A nanobody against an ArsR family transcriptional regulator

The surface covered on this ArsR family regulator, from the Terrabacteria group, runs from a helix bearing acidic side chains onto neighboring strands that mix hydrophobic and polar groups. The binder is a nanobody of 117 residues. All structures are modeled, and every verdict on binding is a prediction drawn from the modeled interface, not a measurement.

Target sequence: MNNQVPSLKEVDRLIHEPSRSIILAILNVIPKADFLYLQRETDLTKGNLTIHLSKLEDAGYIQIEKTYLEKRLLTVCKITNKGRKAFKTYLEQLKQFIDDTK

Starting nanobody: QVQLQESGGGLVQPGGSLRLSCAASGFTFSDYNMRWYRQAPGEEREFVAFITKSGDTTNYADSVKGRFTISRDNGKNTLYLQMNSLKPEDTAVYFCVAQLGFDDWSWGQGTQVTVSS

Predicted starting complex, target first:
Amino acid sequence: MNNQVPSLKEVDRLIHEPSRSIILAILNVIPKADFLYLQRETDLTKGNLTIHLSKLEDAGYIQIEKTYLEKRLLTVCKITNKGRKAFKTYLEQLKQFIDDTK
Amino acid sequence: QVQLQESGGGLVQPGGSLRLSCAASGFTFSDYNMRWYRQAPGEEREFVAFITKSGDTTNYADSVKGRFTISRDNGKNTLYLQMNSLKPEDTAVYFCVAQLGFDDWSWGQGTQVTVSS
């Protein structure tokens, strides 16, 4: 029996997904990001980005807002306090996994 | 057809309280996150409060934190905003908002809240 097999079984599976982890990483350092910025940085289609953002908002990890720029309403995303905490926990679990695989 | 109808606005003195309600129909209310926005005279619409579809997570604009509470009753298809310790700067039309898609936002007609001595 292998008692020291590295494991990610306890990670947040909403966050442990390539697109959603990247979205949270971006929003952790960019206070507000519009859709076009996120699409360029993630290289996702409009449909796929929309689905991932919806899943993150449903979990309470991001907030999607209407805000004004030069009299135009824009849709922007920001990470919530709940999202920052969940992402920090996820990163700690990834670090442990990496350390365990050495 | 999506309908959002706000009620509960009115005239109140500073320090007073009001409770806004928003009756929702024409969509599955419990599937969607909900928001309150407000617009003061001569100002752009601004975010007030957010609640997830389950009600488990809320968020507020800094200007209303500790005074306003958003809530929902999915059994009654109703969104609420409890407003305490009201100030003259809270005077605005308050809008119930449903986000049905990323850019597909439905707005109610609004209810007037006026805080004046």

Numbering is sequential along each chain, not by an antibody scheme. Mutations are always in the nanobody, and each variant is made from and compared with the reference, the best design so far.

We begin in CDR3 with Gln99Tyr/Phe102His/Asp103Glu. Gln99 grazes target Glu57 and Ile64, Phe102 rests against Phe35, Leu53, Ile64, Thr75 and Cys77, and Asp103 pairs with Lys66 and hydrogen-bonds to Thr75. Introduced into the binder, the trio gives a greatly improved predicted affinity and becomes the reference. Tyr99 now covers target Ile64 and Thr75, while His102 lies against Phe35 and Lys46, with backbone hydrogen bonds to Thr50 and Thr75. Glu103 keeps the aspartate's partners. Binder Trp105 gains a hydrogen bond to Thr75, and binder Phe47 leaves target Gln63. Better packing on the strands may explain the gain.

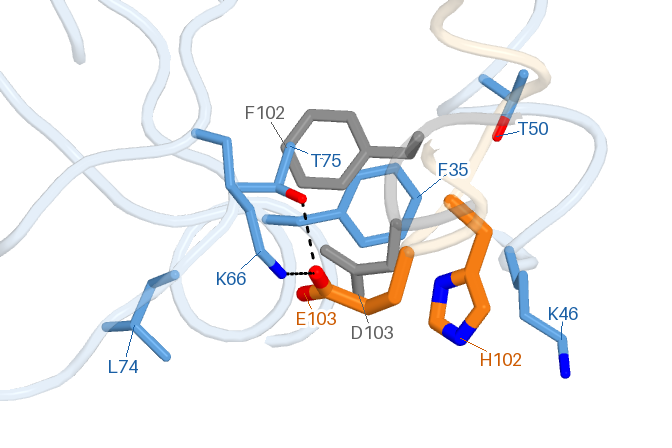
Phe102His and Asp103Glu near target Phe35, Lys46, Lys66 and Thr75, with the old binder laid onto the new pose (old side chains gray, new orange, target blue). In every panel, a dashed line is a polar contact in that particular model; a bond that most other predictions lack is treated as absent in the text.

Asn33Tyr replaces a CDR1 amide that hydrogen-bonds to target Glu57 and Asp58. Predicted affinity after the mutation is sharply reduced. No reliable complex emerges, and I suspect the ring is an awkward substitute for a compact donor beside these acids.

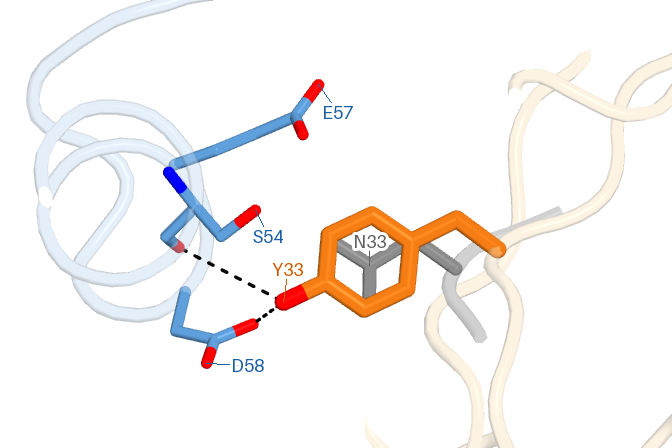
Asn33Tyr beside target Ser54, Glu57 and Asp58.

Asn33Glu/Arg35Tyr/Thr57His changes that asparagine along with Arg35, which forms a salt bridge with target Glu57 and bonds to the Ile64 backbone, and Thr57, which skims Asp58 and Gly60. Taken together, they appear to disfavor modeled binding strongly, leaving the placement uncertain. Adding an acid and removing a base opposite an acidic helix is a plausible cause.

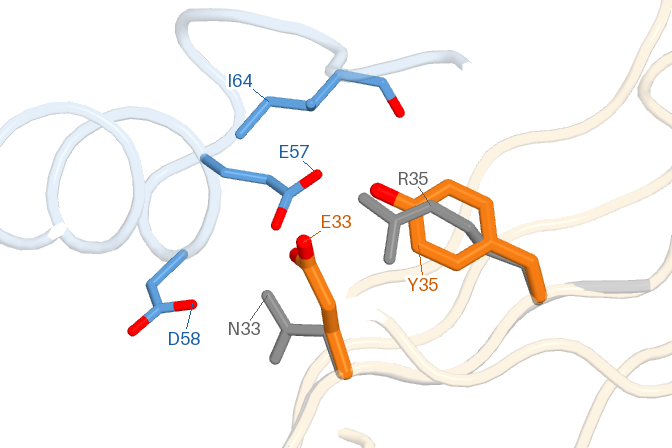
Asn33Glu and Arg35Tyr near target Glu57, Asp58 and Ile64, with the variant laid onto the earlier pose.

Asn33His/Asn59Val alters the same CDR1 donor and a CDR2 asparagine that hydrogen-bonds to target Gln63. It seems that this pair, placed in the reference, is very unfavorable to predicted binding. The model finds no convincing arrangement. Valine's side chain cannot hydrogen-bond and histidine is bulkier than asparagine, so either could be responsible.

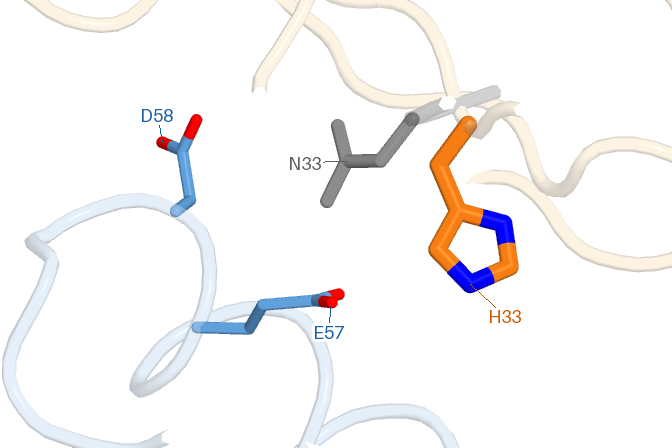
Asn33His facing target Glu57 and Asp58.

Trp105Asp removes an indole that lies along target Ile64, Glu65 and Lys66 and hydrogen-bonds to Thr75. Introduced into the binder, it gives a badly compromised predicted affinity, with no dependable pose. A short carboxylate presumably cannot replace that broad contact, even with a lysine nearby.

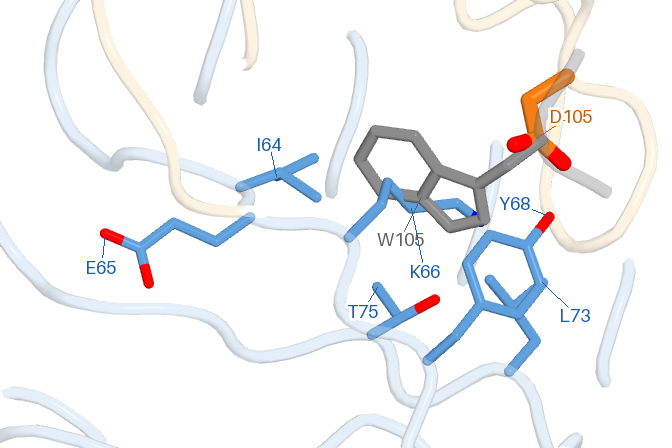
Trp105Asp by target Ile64, Glu65, Lys66 and Thr75.

His102Phe restores the starting residue where histidine meets target Phe35 and Lys46. Predicted affinity after this reversion is essentially unchanged, and the reference keeps histidine. Phenylalanine has the same packing partners and the backbone bond to Thr50, though not the one to Thr75. Either ring seems to serve, which points to Gln99Tyr, Asp103Glu or both as the source of the earlier gain.

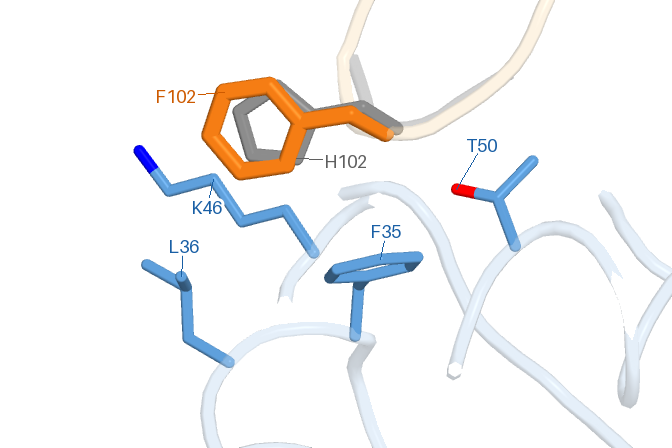
His102Phe against target Phe35, Lys46 and Thr50.

Thr57Arg lengthens a CDR2 residue that only brushes target Asp58 and Gly60. Taken on its own, it appears to favor modeled binding, and it enters the reference. The arginine hydrogen-bonds to the backbone of target Glu57 and Asp58 and lies against Gly60, while binder Trp105 adds packing on Thr75. Its reach probably helps, since exposed carbonyls at the end of a helix suit a guanidinium group.

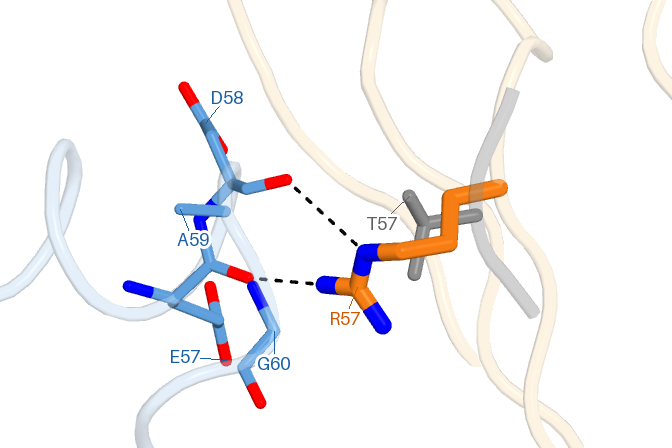
Thr57Arg near target Glu57, Asp58, Ala59 and Gly60.

Arg35Asn/Lys53Tyr replaces the binder's salt-bridge partners for target Glu57 and Asp58, respectively. It seems that the combination is highly unfavorable to predicted binding. No trustworthy pose results, consistent with a need for positive charge opposite this helix, although the two losses cannot be separated.

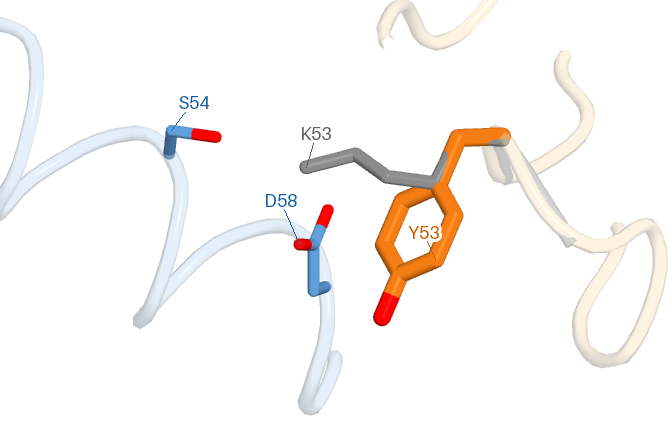
Lys53Tyr near target Ser54 and Asp58, with the variant laid onto the earlier pose.

Tyr99Arg exchanges the ring covering target Ile64 and Thr75 for a flexible cation. Introduced into the binder, it gives a much weaker predicted affinity. Arg99 still reaches Ile64 but no longer packs against Thr75, and binder His102 loses its backbone bond to Thr50. The tyrosine may both fill this spot and steady the loop.

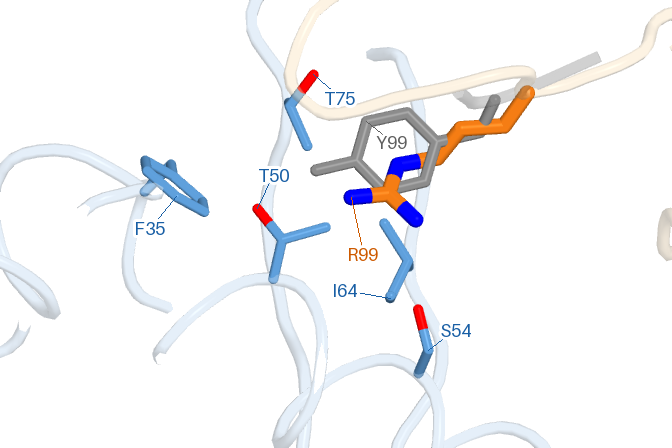
Tyr99Arg among target Phe35, Thr50, Ile64 and Thr75.

Asn33Tyr/Tyr99Phe revisits the donor to target Glu57 and Asp58 and trims the hydroxyl from the ring on Ile64 and Thr75. Predicted affinity after the pair is greatly reduced. Phe99 keeps its packing, and here Tyr33 both contacts and hydrogen-bonds to the two acidic residues. However, binder Arg57 comes off target Gly60 and binder His102 off Phe35, so accommodating Tyr33 may shift the nanobody. Since Asn33Tyr already fares badly alone, we learn little about the hydroxyl at 99.

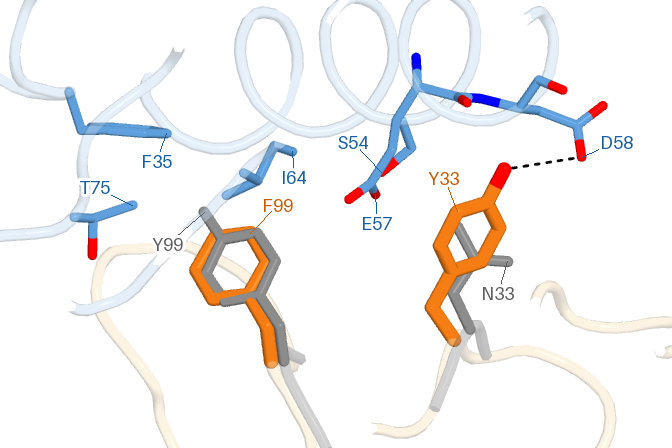
Asn33Tyr and Tyr99Phe with target Glu57, Asp58, Ile64 and Thr75.

Gly101Thr/His102Asp/Glu103Trp rewrites the CDR3 tip, where Gly101 grazes target Thr50, His102 meets Phe35 and Lys46, and Glu103 engages Lys66 and Thr75. Taken as a set, these appear to disfavor modeled binding heavily. Thr101 and Asp102 merely brush Thr50, and Trp103 takes over Phe35 and Lys46. Binder Arg57 and Tyr99 lose packing on Gly60 and Thr75, respectively. The relocated ring evidently does not repay the lost salt bridge and hydrogen bonds.

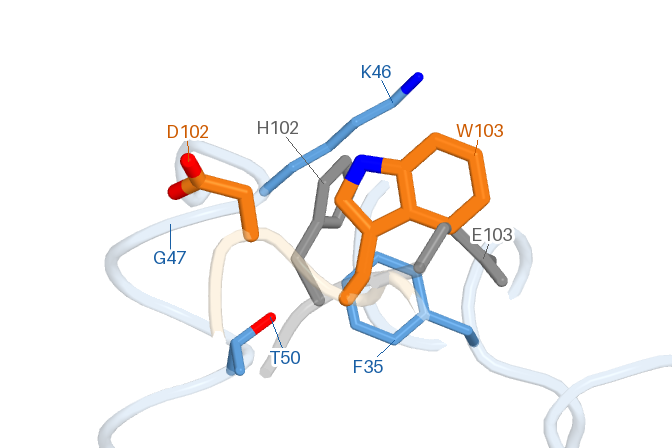
Glu103Trp and His102Asp near target Phe35, Lys46 and Thr50, with the old binder laid onto the new pose.

Gly101Ser changes only the glycine that skims target Thr50. It seems that serine, placed in the reference, is unfavorable to predicted binding. It touches Thr50 just as lightly, so the contacts offer no explanation. Perhaps the loop needs a backbone conformation that glycine adopts most easily.

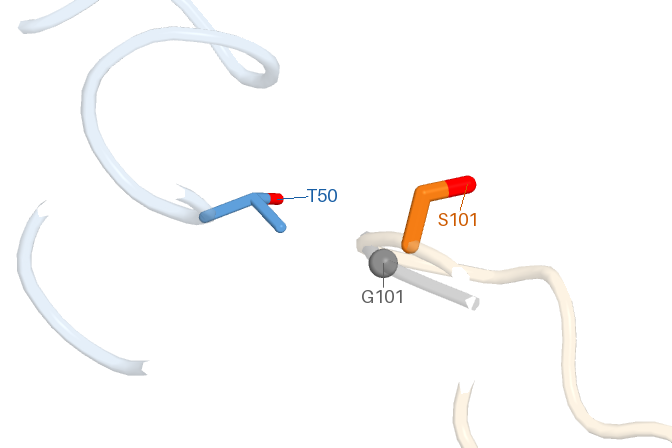
Gly101Ser next to target Thr50.

Gly101Leu/Trp105Phe enlarges that glycine and shrinks the indole spanning target Ile64 to Lys66 and Thr75. Introduced together, they give a severely compromised predicted affinity and no well-defined complex. Leucine could strain the loop, and phenylalanine lacks the indole's hydrogen-bond donor.

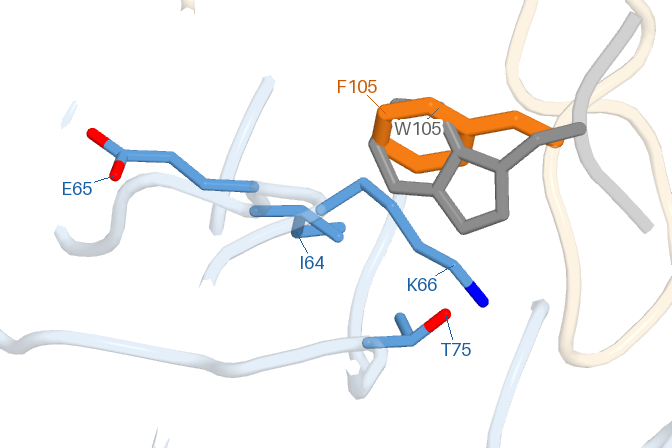
Trp105Phe over target Ile64, Glu65, Lys66 and Thr75.

Phe50Trp enlarges a CDR2 ring resting on target Glu57. Predicted affinity after this mutation is far lower. Trp50 keeps the packing and even adds a hydrogen bond to Glu57, but binder Arg57 leaves Gly60 and sits close to the like-charged target Lys82, while binder Trp105 loses its packing on Thr75. The extra bulk probably unsettles more than the new bond is worth.

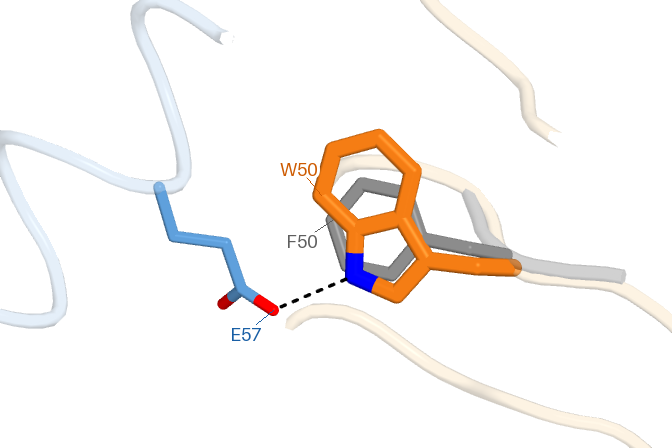
Phe50Trp against target Glu57.

Tyr99Ala/Gly101Leu/Glu103Ile replaces the ring on target Ile64 and Thr75, the glycine near Thr50 and the acid paired with Lys66. Taken together, they appear to disfavor modeled binding strongly. The nanobody cannot be placed with confidence, and lost packing, loop strain and the missing charge could all contribute.

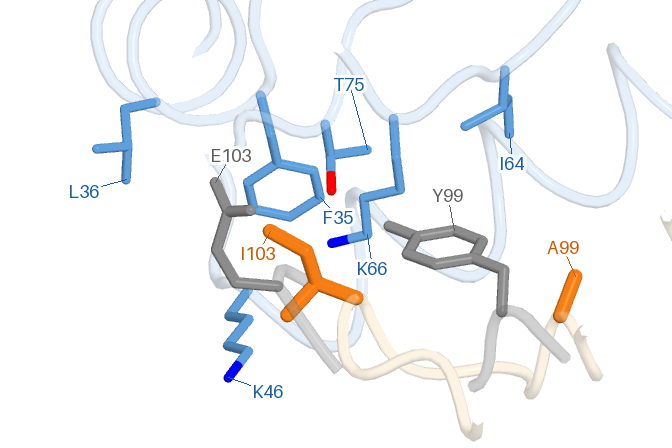
Glu103Ile and Tyr99Ala near target Phe35, Ile64, Lys66 and Thr75.

Arg57Leu/His102Tyr changes the arginine bonded to the backbone of target Glu57 and Asp58, and the ring on Phe35 and Lys46. It seems that this pair is favorable to predicted binding, and it becomes the reference. Tyr102 preserves the histidine's contacts, including both backbone bonds. Leu57 only skims target Asp58, Ala59, Gly60 and Lys82, while binder Thr52 now rests against Asp58. The larger ring may fit more snugly, or removing a charge near Lys82 may help. Neither mutation is tested alone, but the arginine's hydrogen bonds look dispensable.

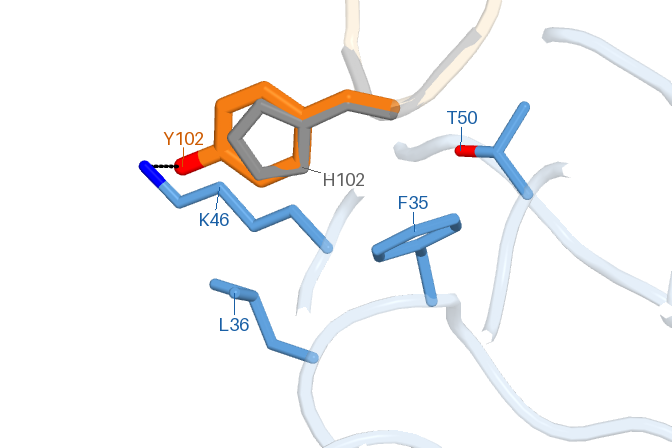
His102Tyr beside target Phe35, Leu36, Lys46 and Thr50.

Asn59Thr/Trp105Phe alters an asparagine now only grazing target Gln63 and the indole that covers the strands and bonds to Thr75. Introduced into the binder, the pair gives a greatly weakened predicted affinity. Thr59 still grazes Gln63 and Phe105 keeps all the packing partners, but the hydrogen bond to Thr75 is gone. That loss is the likeliest cause, though Asn59Thr may contribute.

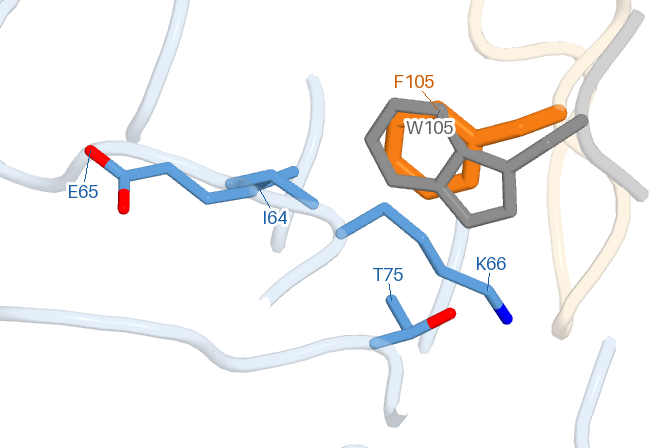
Trp105Phe alongside target Ile64, Glu65, Lys66 and Thr75.

The best design is therefore the Arg57Leu/His102Tyr variant, which differs from the start by Thr57Leu/Gln99Tyr/Phe102Tyr/Asp103Glu. Its interface is modeled with confidence, and its predicted binding is far better than that of the starting nanobody.

Final nanobody: QVQLQESGGGLVQPGGSLRLSCAASGFTFSDYNMRWYRQAPGEEREFVAFITKSGDLTNYADSVKGRFTISRDNGKNTLYLQMNSLKPEDTAVYFCVAYLGYEDWSWGQGTQVTVSS

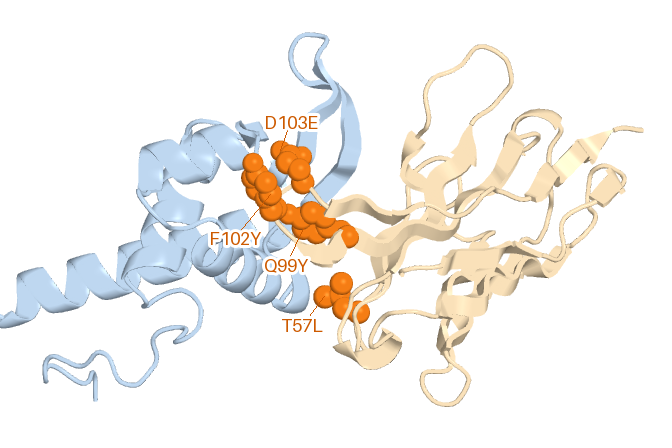
The whole final complex, with the target pale blue, the binder pale orange and side chains that differ from the start as orange spheres.

Opposite target Glu57 and Asp58, the predictions favor a compact donor at binder position 33, the positive charges of Arg35 and Lys53, and phenylalanine rather than tryptophan at 50. On the strands they favor Tyr99 over target Ile64 and Thr75, an acid at 103 for Lys66, and Trp105 for both packing and hydrogen bonding. Framework Tyr37, Glu44 and Trp107 add contacts with target Lys66 and Tyr68, though they are never varied.

Target Phe35 and Lys46 suit an aromatic ring at binder position 102, and position 57 has some latitude, with arginine and leucine each appearing in an improved design. The models argue against extra bulk at 33 or 50, any side chain tried at 101, and giving up the salt bridges or the rings at 99 and 105. A new hydrogen bond is not expected to pay when it comes at the cost of packing elsewhere.